# Reading a minibinder interface on a TlpA family reductase

An arginine on a loop of the target lies at the heart of this site, between a helical face and the edge of a β-sheet. The target is a TlpA family protein disulfide reductase from Acidobacteriota, and the binder is a 90-residue minibinder.

Target: MDLPGWQKVYAELKDRNFEIVAAAQDTGGEVAAGKWYDAAKATYTSLIDVEHSVSSAYQFINVPMGIWIDERGRVVRPAEPAWTSNQSMKIGDKSIDTEGELYVAALRDWVKNGESSAYALSDEEFARRVQPRTAAEMEAEASFKLAVWFHERGHRELAAKYWQHAQQLNPDDWNYHRQEWSFTPQEAGKRWREKFDKLDRPYYPKLEIGGGNKTGTEKR

Starting binder: SLREEAKELLMELADKTNIPKDVIEEMFEIIDKIFEQIPELDKAYREGRSLFNEEVFKRIHSDPKQYEEFLKRFRKNRRNKRILFLLELF

Here is the predicted structure of the unmutated complex.
């Protein structure tokens, strides 16, 4: 949750043909999301991804994450951690480290320089970073949608079963876990910690901020 | 296939839980839709197409006024701004 930091960045950059659009995967519904946006006094567009349509379309697997969309409607950086500050939190024998200063510096460069920014990725580098979902990842998505569908209709045992199935097929998608935890908030912290303790990789992937020199300099 | 296995599992569970047949049919439509749409979405995304259009954003809102204001800005601008799109948790 870095809403106050993003409001500061938005206030700095908004007059340079730049917009922030945020969507919440709000486990507490519209009231909870509204409170967080109000507390940050956000002046940028703030939405709620109720059906997880955007997270699925852009392959978001955790929060906060961001993508960059240029003025021609092209995605020039795929889903990646989107923090505004550097933080290091130790939890057991692991840490959660954020690279927000690096990310915001790159964002400032892109907002200033547009397509000539080193951080607007070439088509080749973008395609290298984005892979089609596997059959297992597609089944996980289907299982997740079924779980939500069952939950909305009061079939809680089936919902739980399909949530667990989605998580087994794609354990790296933290958003599947967060949606299920939203229905048992008193257990959410314990369940988060249990999953975190079993990680064999960092909680956030290391930011691949560089490698964005464009090799194609013409028509797009 | 995994899709066929999921359908068999759903039918077995439906028999044990007495779920109506039309509910089962809607479930299969959800599965079929997901398997049909994801490859097209992934191809578009990998090619750098924004997918930032009204069809994707029809269901991204909790406040109708905020959503209508978003659509007005999106439709009104002949050239889109540079956009950071954030996914956040509350």
């Amino acid at each position: 949750m870095d809403l106050p930091g993003w409001q500061k960045v938005y206030a700095e950059l908004k007059d340079r043909n730049f917009e922030i659009v945020a969507a919440a995967q709000d486990t507490g519904g519209e009231v909870a999301a509204g409170k967080w946006y109000d507390a940050a006094k956000a002046t940028y567009t703030s939405l709620i991804d109720v059906e997880h349509s955007v997270s699925s379309a852009y392959q978001f697997i955790n929060v906060p994450m961001g993508i960059w969309i240029d003025e021609r409607g092209r995605v020039v950086r795929p889903a990646e951690p989107a923090w505004t500050s550097n933080q290091s939190m130790k939890i057991g024998d692991k840490s959660i480290d954020t690279e927000g200063e690096l990310y915001v510096a790159a964002l400032r460069d892109w907002v200033k320089n547009g397509e000539s920014s080193a951080y607007a990725l070439s088509d080749e580098e973008f395609a290298r970073r984005v892979q089609p979902r596997t059959a297992a990842e597609m089944e996980a998505e289907a299982s997740f949608k079924l779980a939500v569908w069952f939950h909305e209709r009061g079939h809680r045992e089936l919902a739980a079963k399909y949530w667990q199935h989605a998580q087994q097929l794609n354990p790296d998608d933290w958003n599947y876990h967060r949606q299920e935890w939203s229905f048992t908030p008193q257990e959410a912290g314990k369940r988060w910690r249990e999953k975190f303790d079993k990680l064999d990789r960092p909680y956030y992937p290391k930011l691949e901020i560089g490698g964005g020199n464009k090799t194609g300099t013409e028509k797009r | 296939s995994l899709r066929e296995e999921a359908k068999e599992l759903l039918m077995e569970l439906a028999d044990k839980t007495n779920i109506p047949k039309d509910v089962i049919e809607e479930m299969f439509e959800i599965i079929d839709k997901i398997f049909e749409q994801i490859p097209e979405l992934d191809k578009a995304y990998r090619e750098g197409r924004s997918l930032f259009n009204e069809e994707v954003f029809k269901r991204i809102h909790s406040d109708p006024k905020q959503y209508e204001e978003f659509l007005k800005r999106f439709r009104k601008n002949r050239r889109n701004k540079r956009i950071l799109f954030l996914l956040e948790l509350f």

All structures and outcomes here are computer predictions, not measurements of binding. Each step mutates the working design, the best binder so far, and is compared with it. Mutated positions always belong to the binder.

## Step 1

The mutations are F to V at position 70 and E to K at position 88. F70 covers target V21, T45 and L47, while E88 touches L3 and pairs with the backbone of A23 and Q25.

The rank is unchanged, and neither is kept. The smaller valine reaches only L47. Lysine adds target A22 and Y37 but drops the Q25 bond, so gains and losses may cancel.

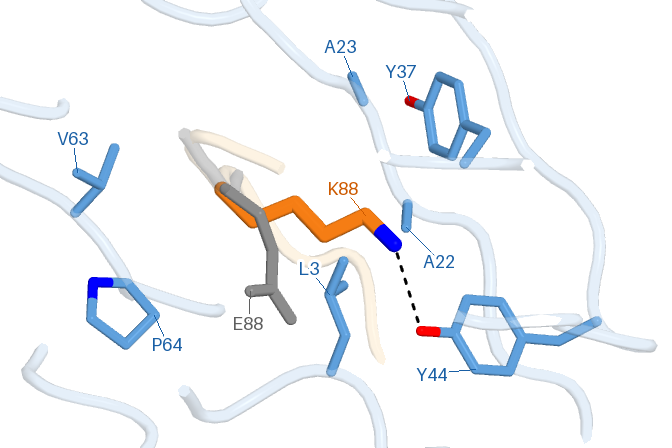
E to K at position 88 near target L3, A22 and Y37, with the old side chain gray, the new one orange and target residues blue. Throughout, dashed lines are the polar contacts of just the one model drawn; the text counts only contacts that most of the models share.

## Step 2

We change D to M at position 42, L to F at 51, F to I at 52 and F to S at 70. D42 forms a salt bridge with target R133 and hydrogen-bonds to Q59. L51 meets A57 and Y58, F52 meets Y58 and I69, and F70 covers L47 and its neighbors.

This variant ranks worse and is dropped. Methionine makes neither polar interaction, isoleucine loses I69 and serine scarcely reaches the target. The lost charge pair is one plausible cause.

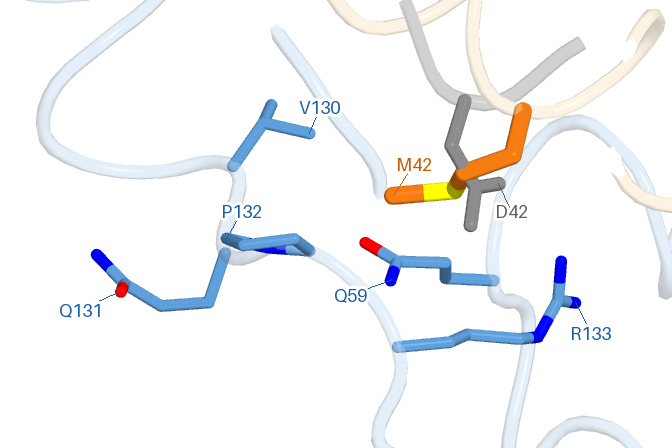
D to M at position 42, beside target Q59, P132 and R133.

## Step 3

Next come I to M at position 60, which touches target L47, and I to V at 83, which touches V21 and pairs with the I69 backbone.

The pair is predicted to be harmless, though it is not adopted. Methionine extends to target D49 and V54. Valine preserves both contacts, as suits another β-branched residue in a strand.

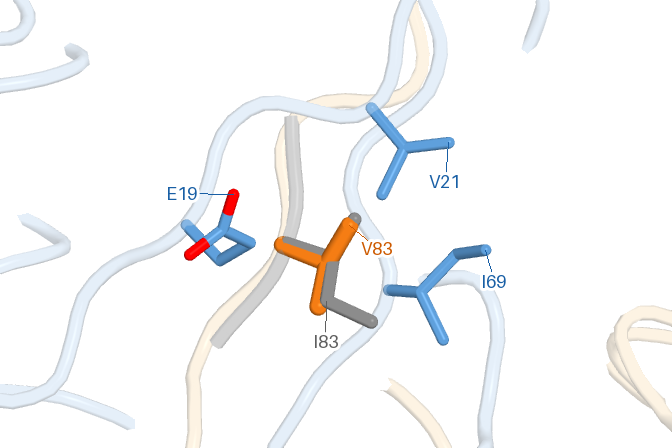
I to V at position 83, with target V21 and I69.

## Step 4

This step makes L to F at position 13 and F to L at 85. L13 rests on target L158 and Y162; F85 contacts V21, A23, V54, F60 and I67.

The result ranks higher and becomes the working design. F13 lies against target Y162 and H165, a good setting for an aromatic ring. L85 trades A23 and F60 for Y58 and I69. Either fit could explain the gain.

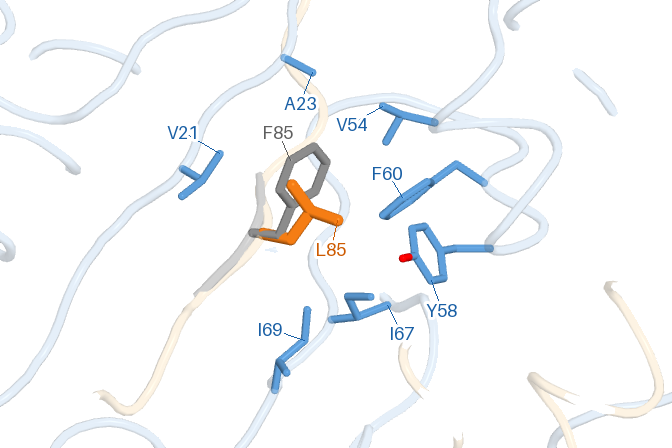
F to L at position 85, among target V21, V54, Y58, I67 and I69.

## Step 5

We try F to Y at position 35, which sits on target M138 and E139, and K to E at 81, which touches N17.

Together they are predicted to be harmful and are discarded. Tyrosine gives up both partners for A142, and glutamate puts a negative charge near target E19. Poorer packing and repulsion may both contribute.

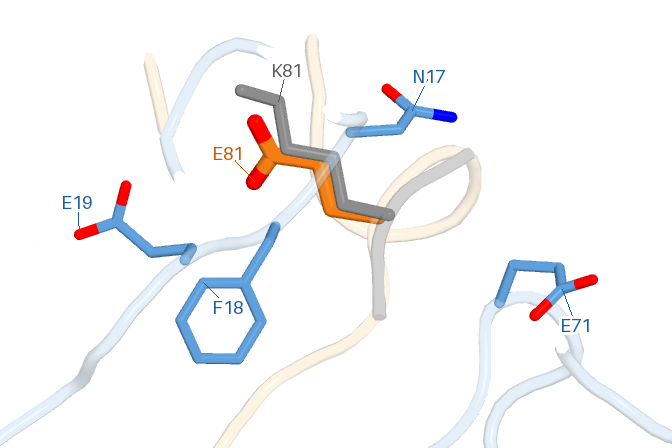
K to E at position 81, near target N17 and E19.

## Step 6

The mutations are Y to M at position 45 and Q to H at 66. Y45 nestles among target Y58, Q59, P78, F126 and V130 and hydrogen-bonds to the backbone of Y58 and A79. Q66 only grazes Y44 and S46.

The variant ranks about level, so the working design stands. Methionine contacts Y58, V75 and V130 without those bonds, and histidine finds no stable partner. The contacts do not explain why this costs so little.

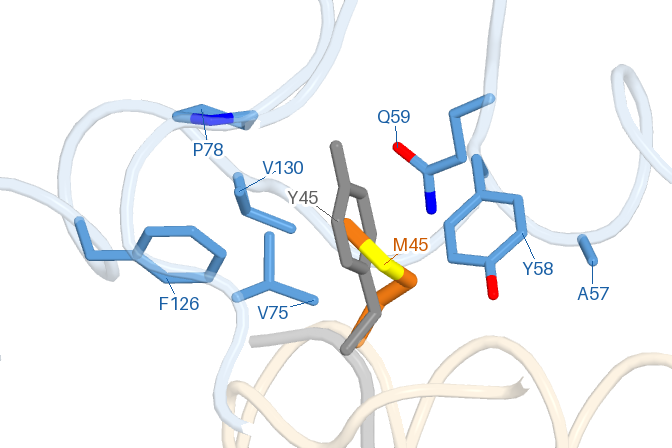
Y to M at position 45, with target Y58, V75, F126 and V130.

## Step 7

Here we make I to W at position 31, which touches target L146, and G to W at 48, whose backbone bonds to V75.

The design ranks lower and is set aside. W31 contacts E139 and A142 instead, W48 loses the V75 bond, and binder F13 leaves target Y162 and H165. The bulky rings probably disturb both the helix packing and the loop.

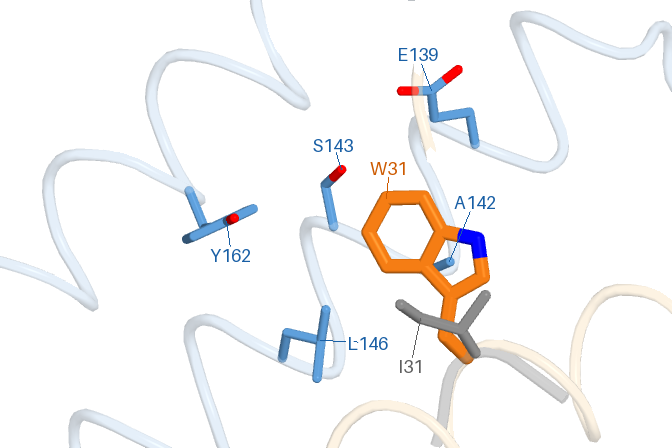
I to W at position 31, near target E139, A142 and L146.

## Step 8

We combine F to Y at position 35, R to Y at 46, Y to F at 67 and R to F at 73. F35 sits on target M138 and E139, and Y67 on L47. R46 hydrogen-bonds to the backbone of A127 and V130, and R73 to T45.

This set ranks worse and is not kept. Y35 again moves to A142, and F67 has no lasting contact. The rings at 46 and 73 touch the target but lose the arginines' hydrogen bonds. Binder residues 47, 48 and 50 also lose backbone bonds, suggesting that extra packing does not repay these losses.

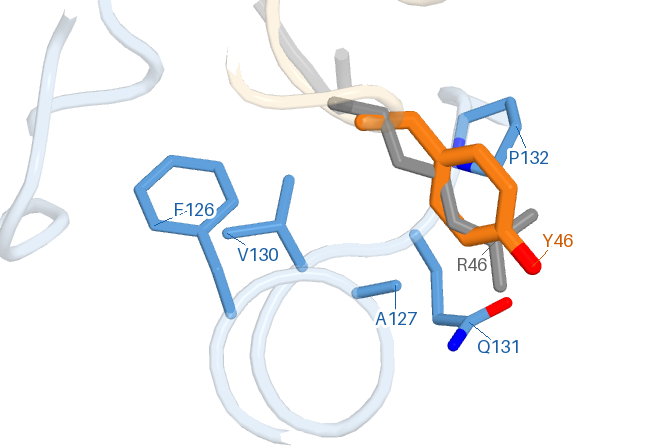
R to Y at position 46, beside target A127, V130, Q131 and P132.

## Step 9

The changes are L to E at position 10, F to L at 52, R to Y at 82 and L to K at 84. L10 touches target E139, S143 and Y162; F52 touches V21, Y58 and I69. R82 forms a salt bridge with E71, L84 nestles against W6, F18 and I20, and both pair with the target's strand.

The combination is predicted to be harmful, and we leave it. The binder shifts: E10 disengages, L52 keeps only I69, and positions 82 and 84 lose their strand pairing. Charges at two hydrophobic positions and the lost salt bridge are likely culprits.

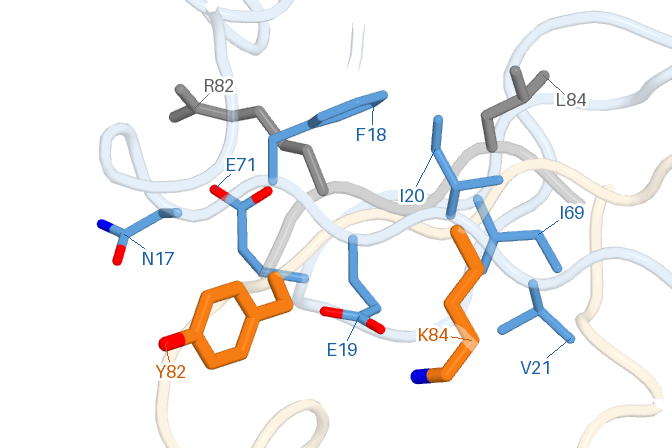
L to K at position 84 and R to Y at 82, with target F18, E19, I20, V21 and E71.

## Step 10

We make D to N at position 42, R to F at 46, I to Q at 60 and H to P at 61. D42 bonds to target Q59 and R133, and R46 to the A127 and V130 backbone. I60 touches L47, while H61 brushes S46 to I48.

The variant ranks far lower and is rejected. N42 and F46 retain some packing but none of those bonds, which may weaken their shared hold on this target loop. Q60 puts a polar group against L47 and I48, and proline could strain the binder's own loop.

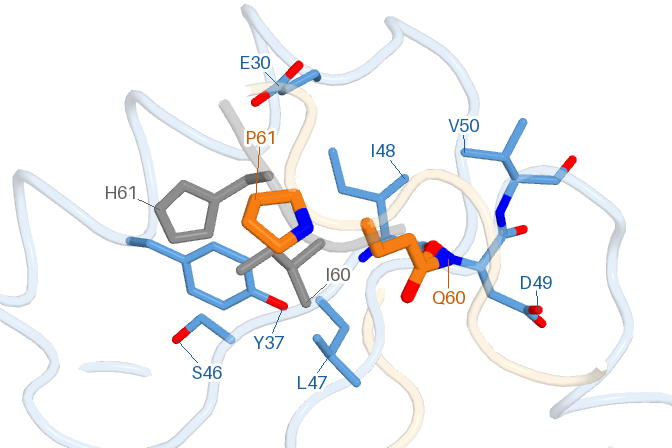
I to Q at position 60 and H to P at 61, near target E30, L47 and I48.

## Step 11

Now come F to I at position 35, on target M138 and E139, and N to I at 80, which lightly touches N17 and E71.

The pair ranks worse and is dropped. I80 gains target N17 and F18, but I35, like tyrosine, contacts only A142. This recurring loss suggests phenylalanine fits best, although position 35 never changes alone.

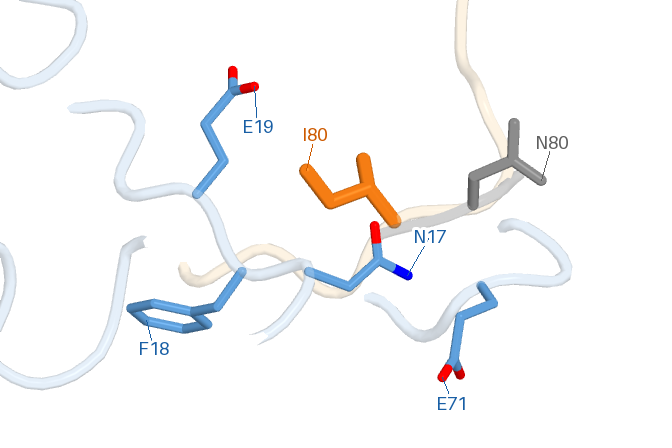
N to I at position 80, beside target N17, F18 and E71.

## Step 12

The mutations are I to L at position 83, against target V21, and L to A at 86, against W6 and A22. Both pair with the target's backbone.

They are predicted to be harmless but are not carried forward. L83 adds E19, I20 and I69, while A86 loses its side-chain contacts. The backbone bonds survive, which may explain the tolerance.

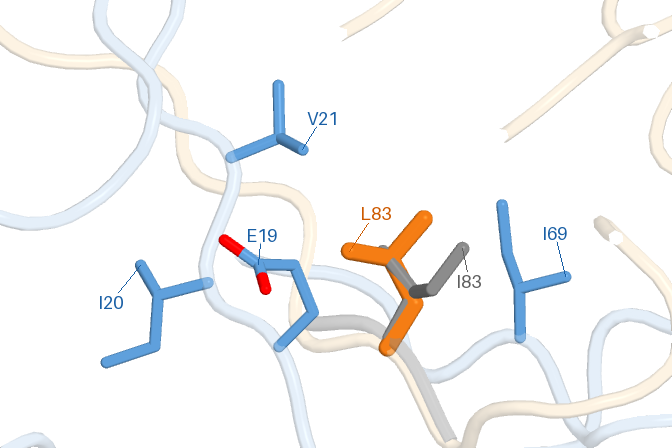
I to L at position 83, with target E19, I20, V21 and I69.

## Step 13

We change F to L at position 52, L to I at 85, L to F at 87 and E to Q at 88. F52 meets target V21, Y58 and I69. L85 lies among V21, V54, Y58, I67 and I69, and L87 among A23, Q25, F60 and V63. E88 touches L3 and bonds to A23.

This design ranks better, and all four mutations enter the working design. I85 exchanges V54 for F60, F87 adds S55 and N175, and Q88 leaves L3 but gains a backbone bond to Q25. L52 keeps only I69. A better-filled strand interface is plausible, but no mutation can take sole credit.

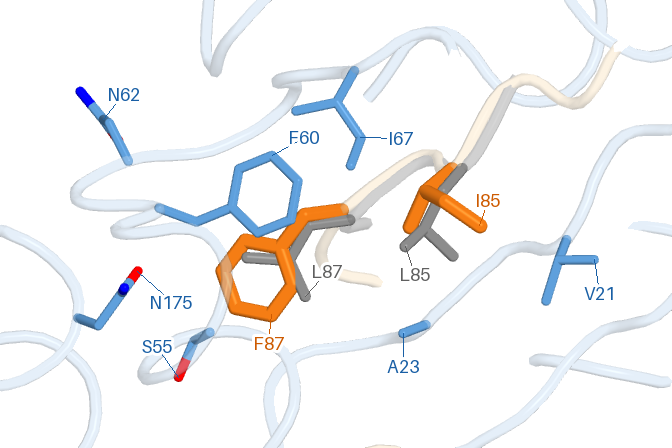
L to F at position 87 and L to I at 85, among target V21, S55, F60, I67 and N175.

## Step 14

We try D to E at position 42, the partner of target Q59, P132 and R133, and D to R at 63, which has no stable target contact.

The rank is far worse, so neither stays. E42 keeps the polar bonds but loses P132, and R63 gains salt bridges to target E30 and D38. These contacts hardly explain the drop. Binder A6 and L10 do lose target E139, hinting at a displaced first helix.

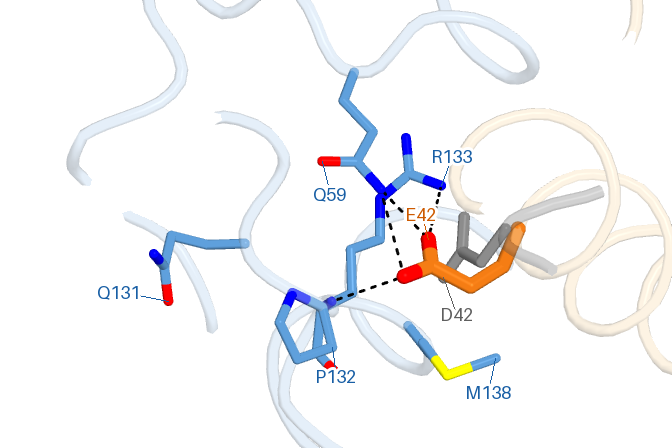
D to E at position 42, with target Q59, P132 and R133.

## Step 15

The mutations are I to S at position 34, E to K at 47, S to A at 50 and I to F at 60. I34 touches target A142 and K145, E47 bonds to R74 through its backbone, S50 bonds to Y58 and G73, and I60 touches L47 and I48.

The set is predicted to be very harmful and is discarded. S34 loses K145 and A50 loses the Y58 bond, while F60 adds S46. K47 keeps its bond but brings positive charge toward target R74. Several of these changes may share the blame.

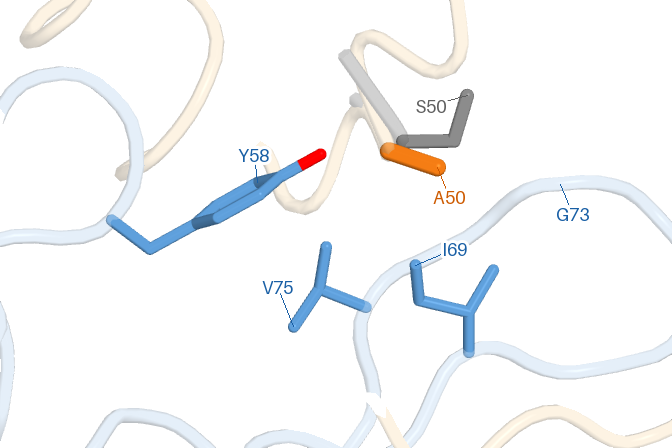
S to A at position 50, near target Y58, I69 and G73.

## What the target wants

The best design comes from step 13 and ranks far higher than the start, with a confidently predicted interface. It carries F13 from step 4, together with L52, I85, F87 and Q88.

Final binder: SLREEAKELLMEFADKTNIPKDVIEEMFEIIDKIFEQIPELDKAYREGRSLLNEEVFKRIHSDPKQYEEFLKRFRKNRRNKRILILFQLF

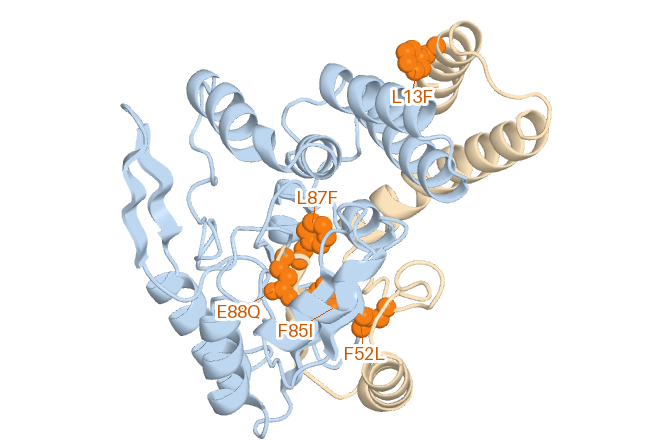
The final complex, with the target pale blue, the binder pale orange and side chains that differ from the start as orange spheres.

The predictions favor a binder strand at positions 82 to 88 that pairs with the target's sheet. It needs arginine at 82 facing target E71, leucine at 84, an aliphatic residue at 85 and, apparently, an aromatic at 87. Positions 83 and 86 tolerate some change in size.

Against the target's helices, they favor hydrophobic binder residues: L10, F13, I31, I34 and F35. At the target's loops, they favor binder D42 opposite R133, R46 for backbone hydrogen bonds, and small residues at 48 and 50.

The things to avoid are charges at binder positions 10 and 84, an acid at 81 near target E19, tryptophan at 31 or 48, and replacements for D42 or F35. Because every step combines mutations, each of these preferences remains an inference.